Target, a STAS domain-containing protein from Planctomycetota: MLAIAPGWELEVDRGPGWLLAKLKSGDVNASDTPPLADELWSMLERHFVYRVVLDLDEIELLHSYLLGQLVLLDKRVREHGGMMRLCGLSSFNQRVLRLHGLDVRFPTYGDLEEAVMGFSRKPR

Starting design, a 78-residue minibinder: SEEEEQEIIQKTLKKLQEGAEYLLKIVEEDPEDEEIKKELKLFKEMLKSNRPNATLEDVKIMIPLFIELVEEVIESRQ

Predicted starting complex, target first:
């Protein structure tokens, strides 16, 4: 468990060839500007792994700042030949992602198991 | 001008806020519409978090999202 900003934590595990991260928010005192991209990038660099699954099932709202962080991290991992996958998105957050044109940029999956395996079980 | 642009953006966001409040009023009368209520509350929170520094690009996202929520409310009542 890594505190990355007031009201924000990352729960990080290592899988074969992947960094697995769950983003947690405490809500009450949560910062508007958690440095998600820099913190996850630091972990990826430290472990020499540039493939990451980010589980967002505890995140009720993907506000603009968080989306910008995801775009920034995605760019960084791609520049190193890696990739970022997302899972646990609510229906609302999937709409937000789609309307920003980001649904085709970030591979998304129903849960962590699907994201690690790289396929979606039918039907969702 | 930037002042006129920002004024239009802020008025548009205020109207979307009012629209979301109206939709919430409609669905609050139906106790089985908890998912729609949650989505409308999240939409209102999104409008609030963008309001002081909103751009035209934010409006371009918010309007289609609001339309989708209107459609969902209409469908829930069929």

The target site combines hydrophobic Leu61, Phe92, Val96 and Leu99 with charged Glu60, Arg95 and Arg98 and polar His63, Ser64 and His100. The binder's second helix lies against target Leu61 and Phe92, while its third covers target Leu99 and meets the two arginines.

All structures and binding effects here are predictions, not measurements. Each step swaps binder residues in the reference, the best design so far. Residues belong to the binder unless identified as the target's.

## Step 1

Problem: What happens with methionine in place of Glu35, phenylalanine in place of Leu42 and tyrosine in place of Phe43?

Solution: Computed binding goes down sharply, and no reliable pose emerges. In the reference, Leu42 and Phe43 both rest against target Phe92. Extra bulk may crowd that ring, though no swap is tested alone.

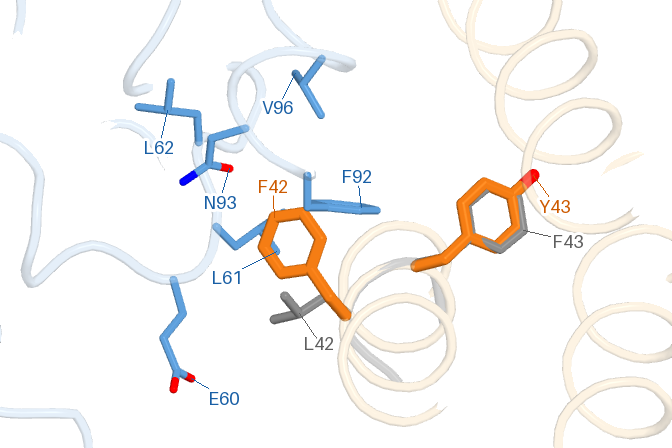
Phenylalanine 42 and tyrosine 43 overlaid on the reference near target Leu61 and Phe92, with old side chains gray, new ones orange and target residues blue. Only one of the repeated predictions is pictured each time, with dashes for its possible hydrogen bonds; only those that persist from model to model count as bonds in the text.

## Step 2

Problem: How does the binder fare with asparagine in place of Glu32 and serine in place of both Leu42 and Asn50?

Solution: Computed binding goes far down. The complex becomes uncertain, but serine is plausibly too short to reproduce Leu42's packing against target Glu60 and Phe92, or Asn50's hydrogen bond to target Ser64.

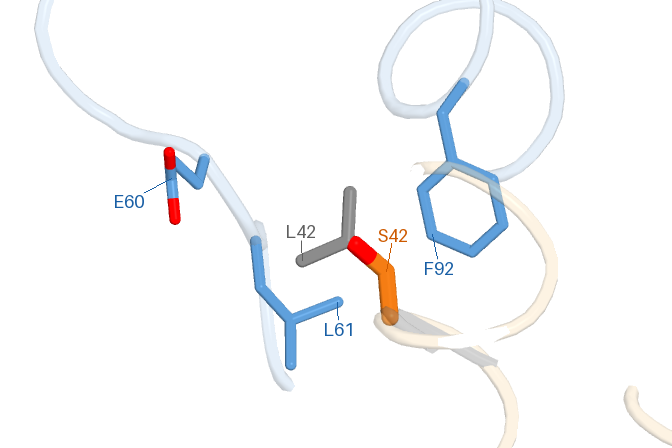
Serine 42 overlaid near target Glu60, Leu61 and Phe92.

## Step 3

Problem: What follows from phenylalanine in place of Leu42 and Leu69, leucine in place of Glu45 and glutamine in place of Asn50?

Solution: Computed binding goes down steeply, leaving no dependable structure. Leucine could suit target Leu61, which Glu45 touches, but a ring at 42 may fit poorly, and glutamine's longer reach may misplace the bond to target Ser64.

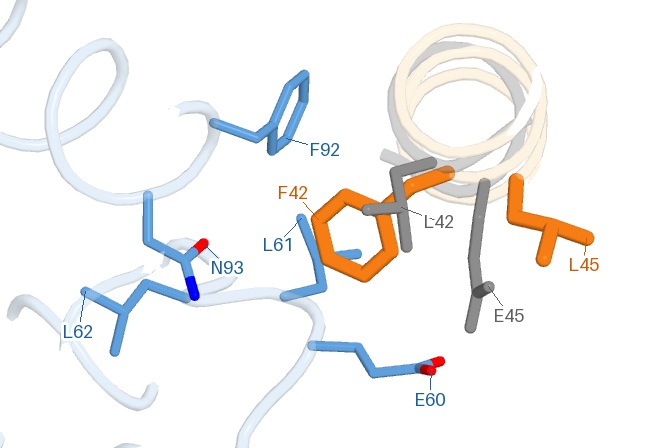
Phenylalanine 42 and leucine 45 overlaid near target Glu60, Leu61 and Phe92.

## Step 4

Problem: What about aspartate in place of Glu18 and Glu72, glutamine in place of Glu39 and serine in place of Leu42?

Solution: These swaps send computed binding far down, and the binder cannot be placed confidently. Glu39 and Leu42 both cover target Phe92 in the reference, and small, polar serine may leave that ring exposed.

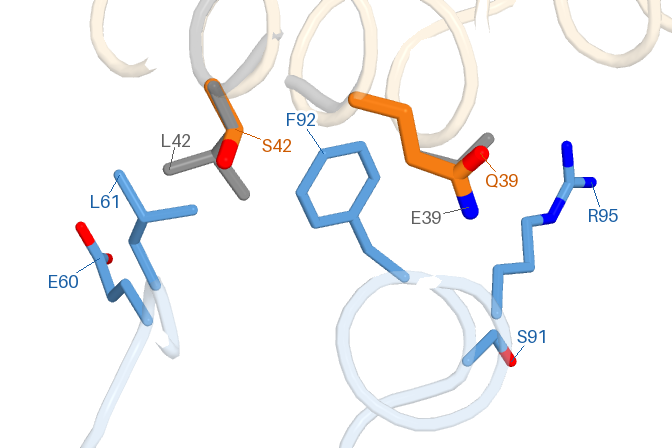
Glutamine 39 and serine 42 overlaid near target Phe92 and Arg95.

## Step 5

Problem: What comes of arginine in place of Ile61, lysine in place of Leu69 and serine in place of Glu72?

Solution: Computed binding goes down heavily, with no trustworthy pose. Ile61 ordinarily meets target Leu99 and His100, while Glu72 pairs with target Arg95. Adding two positive charges and removing a negative one probably suits this arginine-bearing surface poorly.

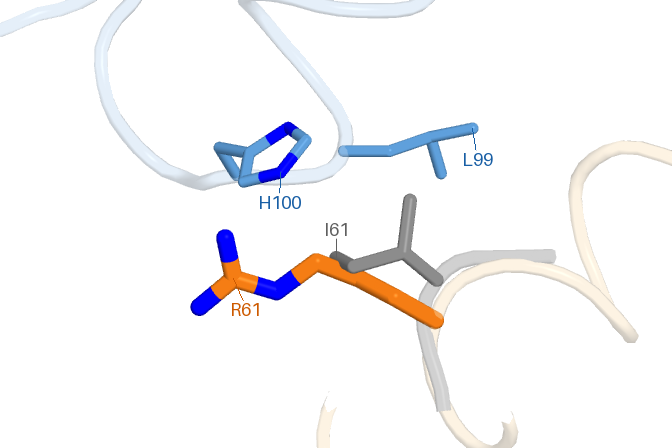
Arginine 61 overlaid near target Leu99 and His100.

## Step 6

Problem: What happens with proline in place of Glu34, methionine in place of Leu56, valine in place of Ile61 and glycine in place of Pro64?

Solution: Computed binding goes up, and all four swaps enter the reference. Val61 keeps isoleucine's contacts with target Leu99 and His100, position 64 still only grazes target Leu99, and positions 34 and 56 make no lasting contact. The contacts do not explain the gain.

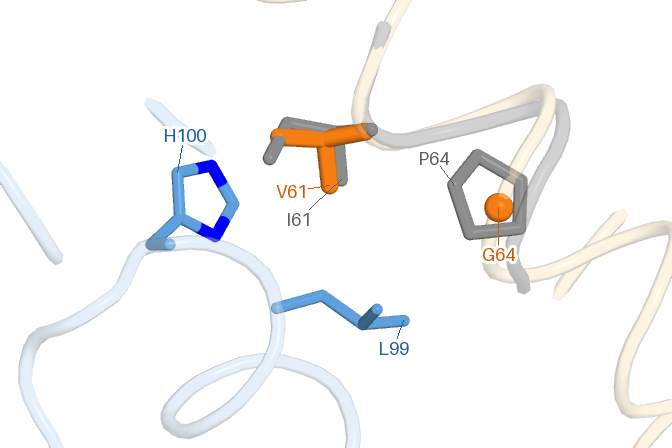
Valine 61 and glycine 64 with target Leu99 and His100.

## Step 7

Problem: What results from phenylalanine in place of Leu42, isoleucine in place of Phe43, serine in place of Leu65 and aspartate in place of Glu68?

Solution: Computed binding goes down a long way, and the pose is unresolved. Leu65 spans target Phe92, Arg95 and Leu99 in the reference, and Glu68 forms salt bridges with both target arginines. Shortening them while reshaping 42 and 43 probably loosens both helices' hold.

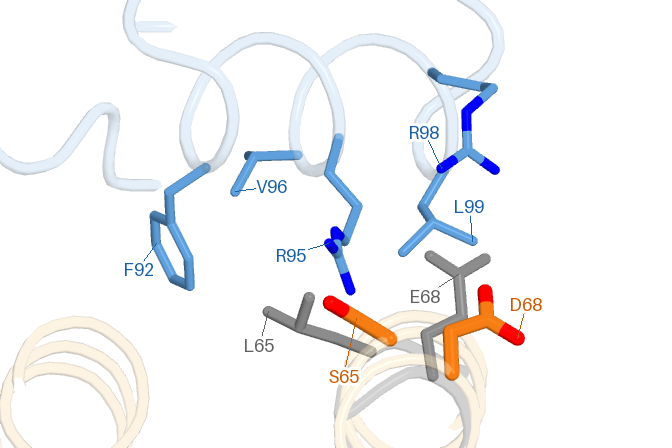
Serine 65 and aspartate 68 overlaid near target Phe92, Arg95, Arg98 and Leu99.

## Step 8

Problem: What about asparagine in place of Asp33, lysine in place of Glu45, leucine in place of Met46 and histidine in place of Glu57?

Solution: Computed binding goes up, making this the reference. Position 45 trades packing against target Leu61 for a salt bridge with target Glu60, which loses its bridge to binder Lys38. Leu46 keeps target Leu61 and Phe92 and exchanges target Val96 for His63. His57 hydrogen-bonds to target His100, where glutamate had no steady partner, and position 33 stays uninvolved.

Nearby, Leu42 gains target Leu61, Ser49 gains target His63, and Asn50 bonds to the backbone of target Ser64. Better charge matching and fit may both contribute.

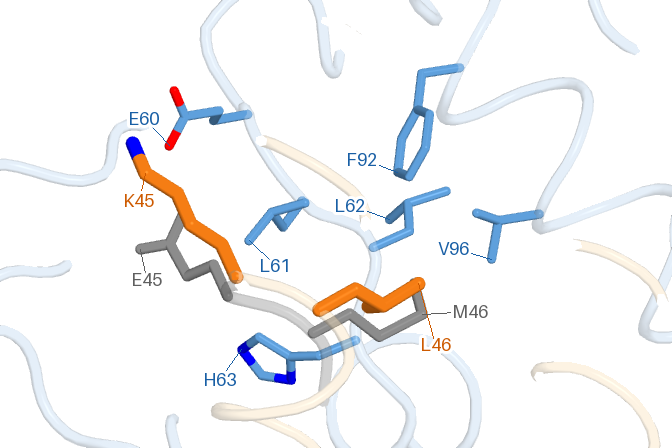
Leucine 46 and lysine 45 with target Glu60, Leu61, His63 and Phe92.

## Step 9

Problem: What follows from isoleucine in place of Phe43, tyrosine in place of Ser49, leucine in place of His57 and asparagine in place of Val61?

Solution: Computed binding goes down sharply. Ile43 and Leu46 both lose target Phe92, and position 49 shifts from target His63 to Leu61. Leu57 packs against target Ser64 and His100, while Asn61 takes over the hydrogen bond to that histidine but loses target Leu99. The new contacts apparently cannot repay the lost hydrophobic packing.

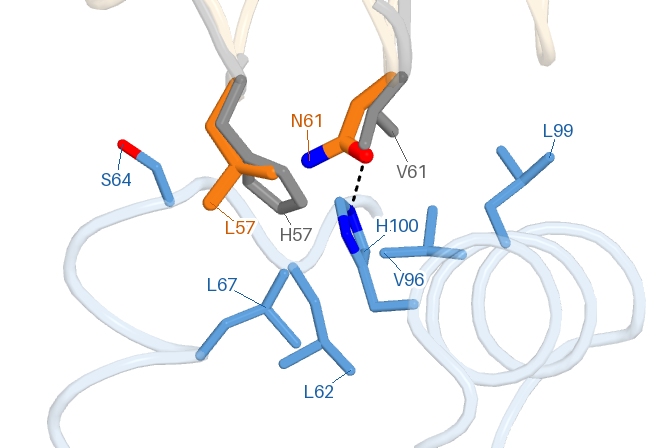
Asparagine 61 and leucine 57 near target Ser64, Leu99 and His100, with the old binder overlaid.

## Step 10

Problem: What comes of glutamine in place of Glu35, isoleucine in place of Lys45, asparagine in place of His57 and alanine in place of Glu72?

Solution: Computed binding goes far down. Ile45 touches target Leu61, but the salt bridges from 45 and 72 to target Glu60 and Arg95 vanish, as does the hydrogen bond from 57 to target His100. Those polar pairings seem worth more than the added packing.

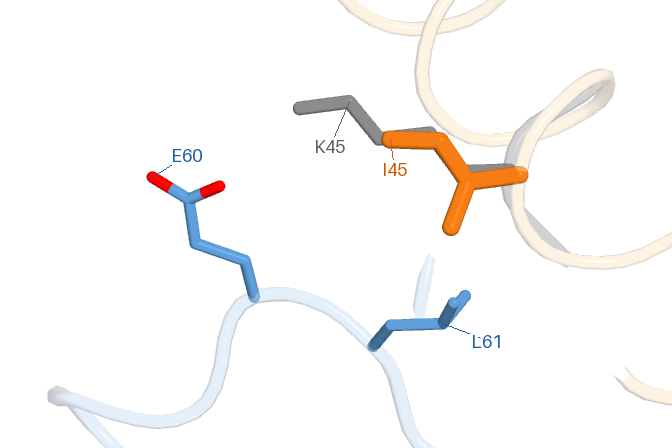
Isoleucine 45 with target Glu60 and Leu61.

## Step 11

Problem: How does the binder fare with glutamate in place of Leu42, methionine in place of Phe43 and valine in place of Asn50?

Solution: Down goes computed binding, by a wide margin. Glu42 sits close to target Glu60, where like charges probably repel. Met43 only brushes target Phe92, and valine loses both of Asn50's hydrogen bonds to target Ser64.

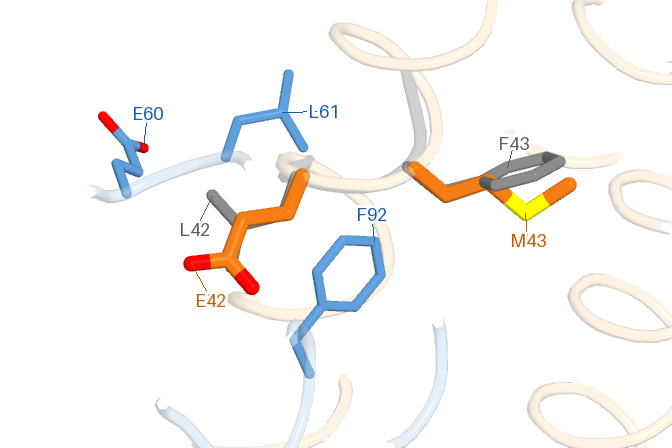
Glutamate 42 and methionine 43 with target Glu60 and Phe92.

## Step 12

Problem: What happens with glycine in place of Glu35, phenylalanine in place of Leu42, threonine in place of Phe43 and arginine in place of Glu68?

Solution: Computed binding goes down steeply, without a credible pose. Arginine puts positive charge where Glu68 paired with target Arg95 and Arg98. Repulsion there may compound disturbed packing around target Phe92.

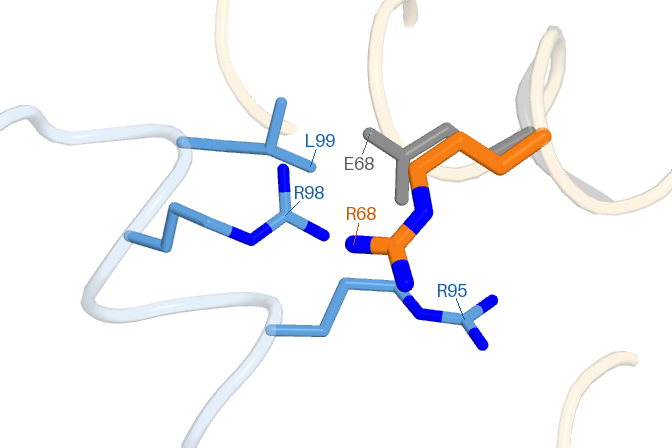
Arginine 68 overlaid near target Arg95, Arg98 and Leu99.

## Step 13

Problem: What results from methionine in place of Leu46 and Glu72, isoleucine in place of Val61 and phenylalanine in place of Leu65?

Solution: Computed binding goes down. Ile61 keeps valine's partners and Phe65 adds target Val96, but Phe43 loses target Phe92, perhaps displaced by the new ring. Met46 gives up target His63, and uncharged Met72 cannot keep the salt bridge to target Arg95.

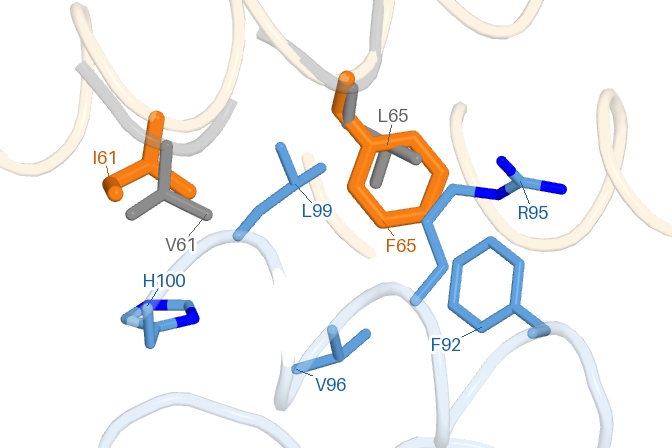
Phenylalanine 65 and isoleucine 61 with target Phe92, Val96, Leu99 and His100.

## Step 14

Problem: What about valine in place of Leu42 and Phe43, proline in place of Ser49 and alanine in place of Glu68?

Solution: The combination takes computed binding far down, and placement is uncertain. The valines may fall short of target Phe92, proline may distort the helix beside target His63, and alanine cannot pair with the target's arginines.

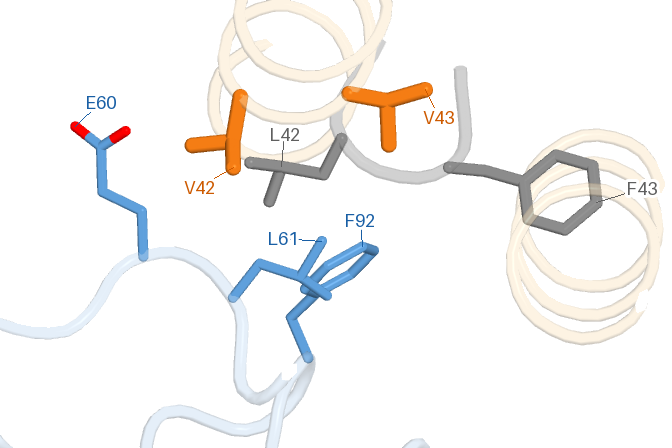
Valines 42 and 43 with target Glu60, Leu61 and Phe92.

## Step 15

Problem: What follows from leucine in place of Glu35 and Phe43, valine in place of Leu42 and isoleucine in place of Leu46?

Solution: Computed binding goes down heavily. Positions 42, 43 and 46 still reach target Phe92, but Val42 loses target Glu60 and Leu61, Ile46 loses target His63, and Asn50 no longer bonds to target Ser64. Shape appears to matter here as well as hydrophobicity.

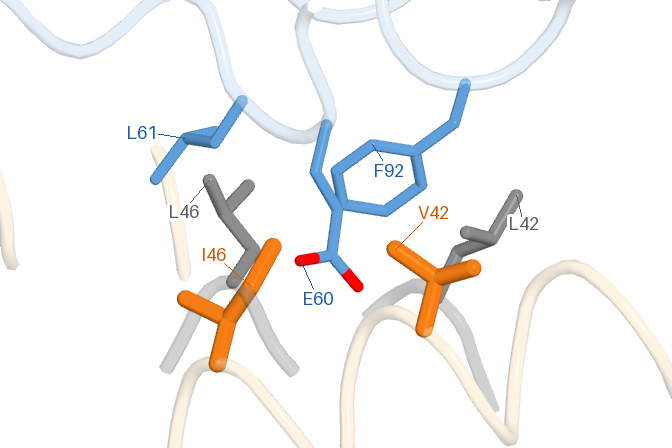
Isoleucine 46 and valine 42 near target Leu61 and Phe92, with the old binder overlaid.

## Step 16

Problem: What comes of tyrosine in place of Gln17 and aspartate in place of both Glu39 and Glu72?

Solution: Computed binding goes up, so the reference takes all three. Asp72 preserves the salt bridge to target Arg95. Asp39 stays against target Phe92 but drops the bridge that Glu39 makes to that arginine in the previous reference. Position 17 has no stable contact either way, and the contacts leave the gain unexplained.

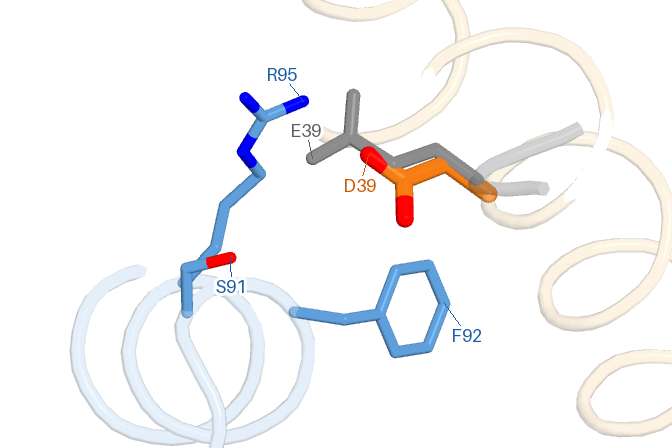
Aspartate 39 with target Ser91, Phe92 and Arg95.

## Step 17

Problem: What happens with glutamine in place of Leu42, leucine in place of Phe43, serine in place of Asn50 and lysine in place of His57?

Solution: Computed binding goes down sharply. Gln42 hydrogen-bonds to target Glu60 but loses target Leu61, while Leu43 retains target Phe92. Ser50 and Lys57 let go of target Ser64 and His100, respectively, losses that probably outweigh the new bond.

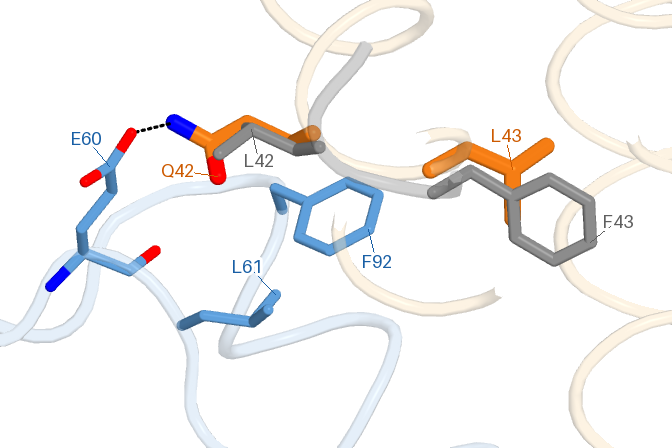
Glutamine 42 and leucine 43 with target Glu60, Leu61 and Phe92.

## Step 18

Problem: What results from valine in place of Leu46, tryptophan in place of Ser49 and isoleucine in place of Val61?

Solution: Computed binding goes down. Trp49 keeps target His63 and adds target Tyr65, and position 61 keeps its partners. However, Val46 loses target His63, Leu42 and Lys45 lose target Leu61, and Phe43 loses target Phe92. The outer contact seems a poor trade for central packing.

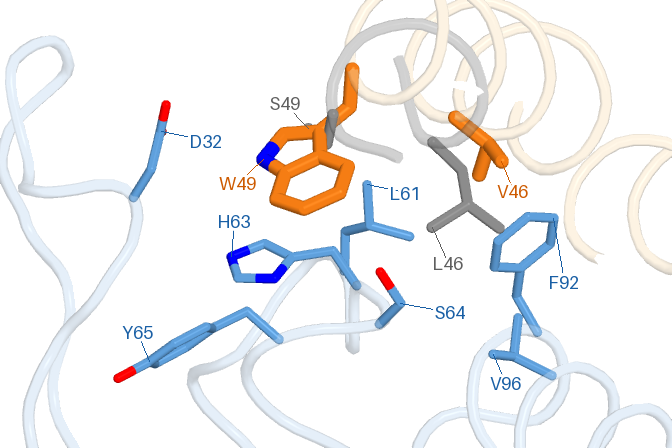
Valine 46 and tryptophan 49 with target Leu61, His63, Tyr65 and Phe92.

## What the target wants

The best design comes from step 16 and also carries the swaps of steps 6 and 8: SEEEEQEIIQKTLKKLYEGAEYLLKIVEEDPENPEIKKDLKLFKKLLKSNRPNATMHDVKVMIGLFIELVEDVIESRQ

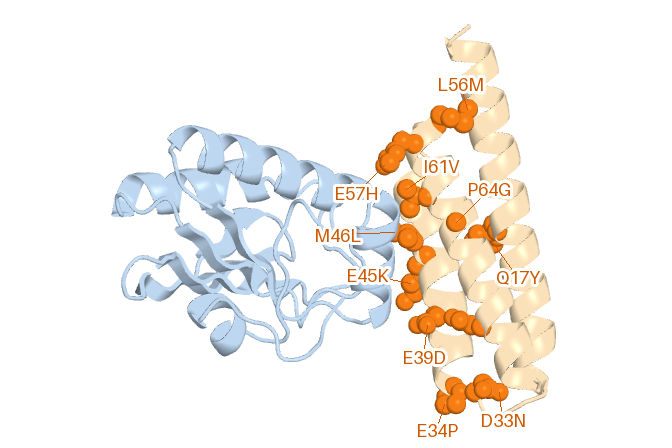
The final complex, with the target pale blue, the binder pale orange and side chains that differ from the start as orange spheres.

Its computed binding is far above the start's, and its interface is confidently predicted. Because swaps always come in groups, individual preferences remain inferences.

The predictions favor a hydrophobic center of Leu42, Phe43, Leu46 and Leu65 around target Phe92, extending to target Leu61, with compact Val61 against target Leu99 and His100. Around it they favor complementary charges: lysine at 45 for target Glu60, and acids at 68 and 72 for the target's arginines. Asn50 and Asp58 supply hydrogen bonds to target Ser64, His57 bonds to target His100, and small Ser49 fits beside target His63.

They disfavor replacing Leu42 or Phe43, since every variant that does so has far lower computed binding. They also argue against placing like charges together, removing the polar partners at 50, 57, 68 and 72, and adding bulk that gains a contact at the expense of packing around target Phe92.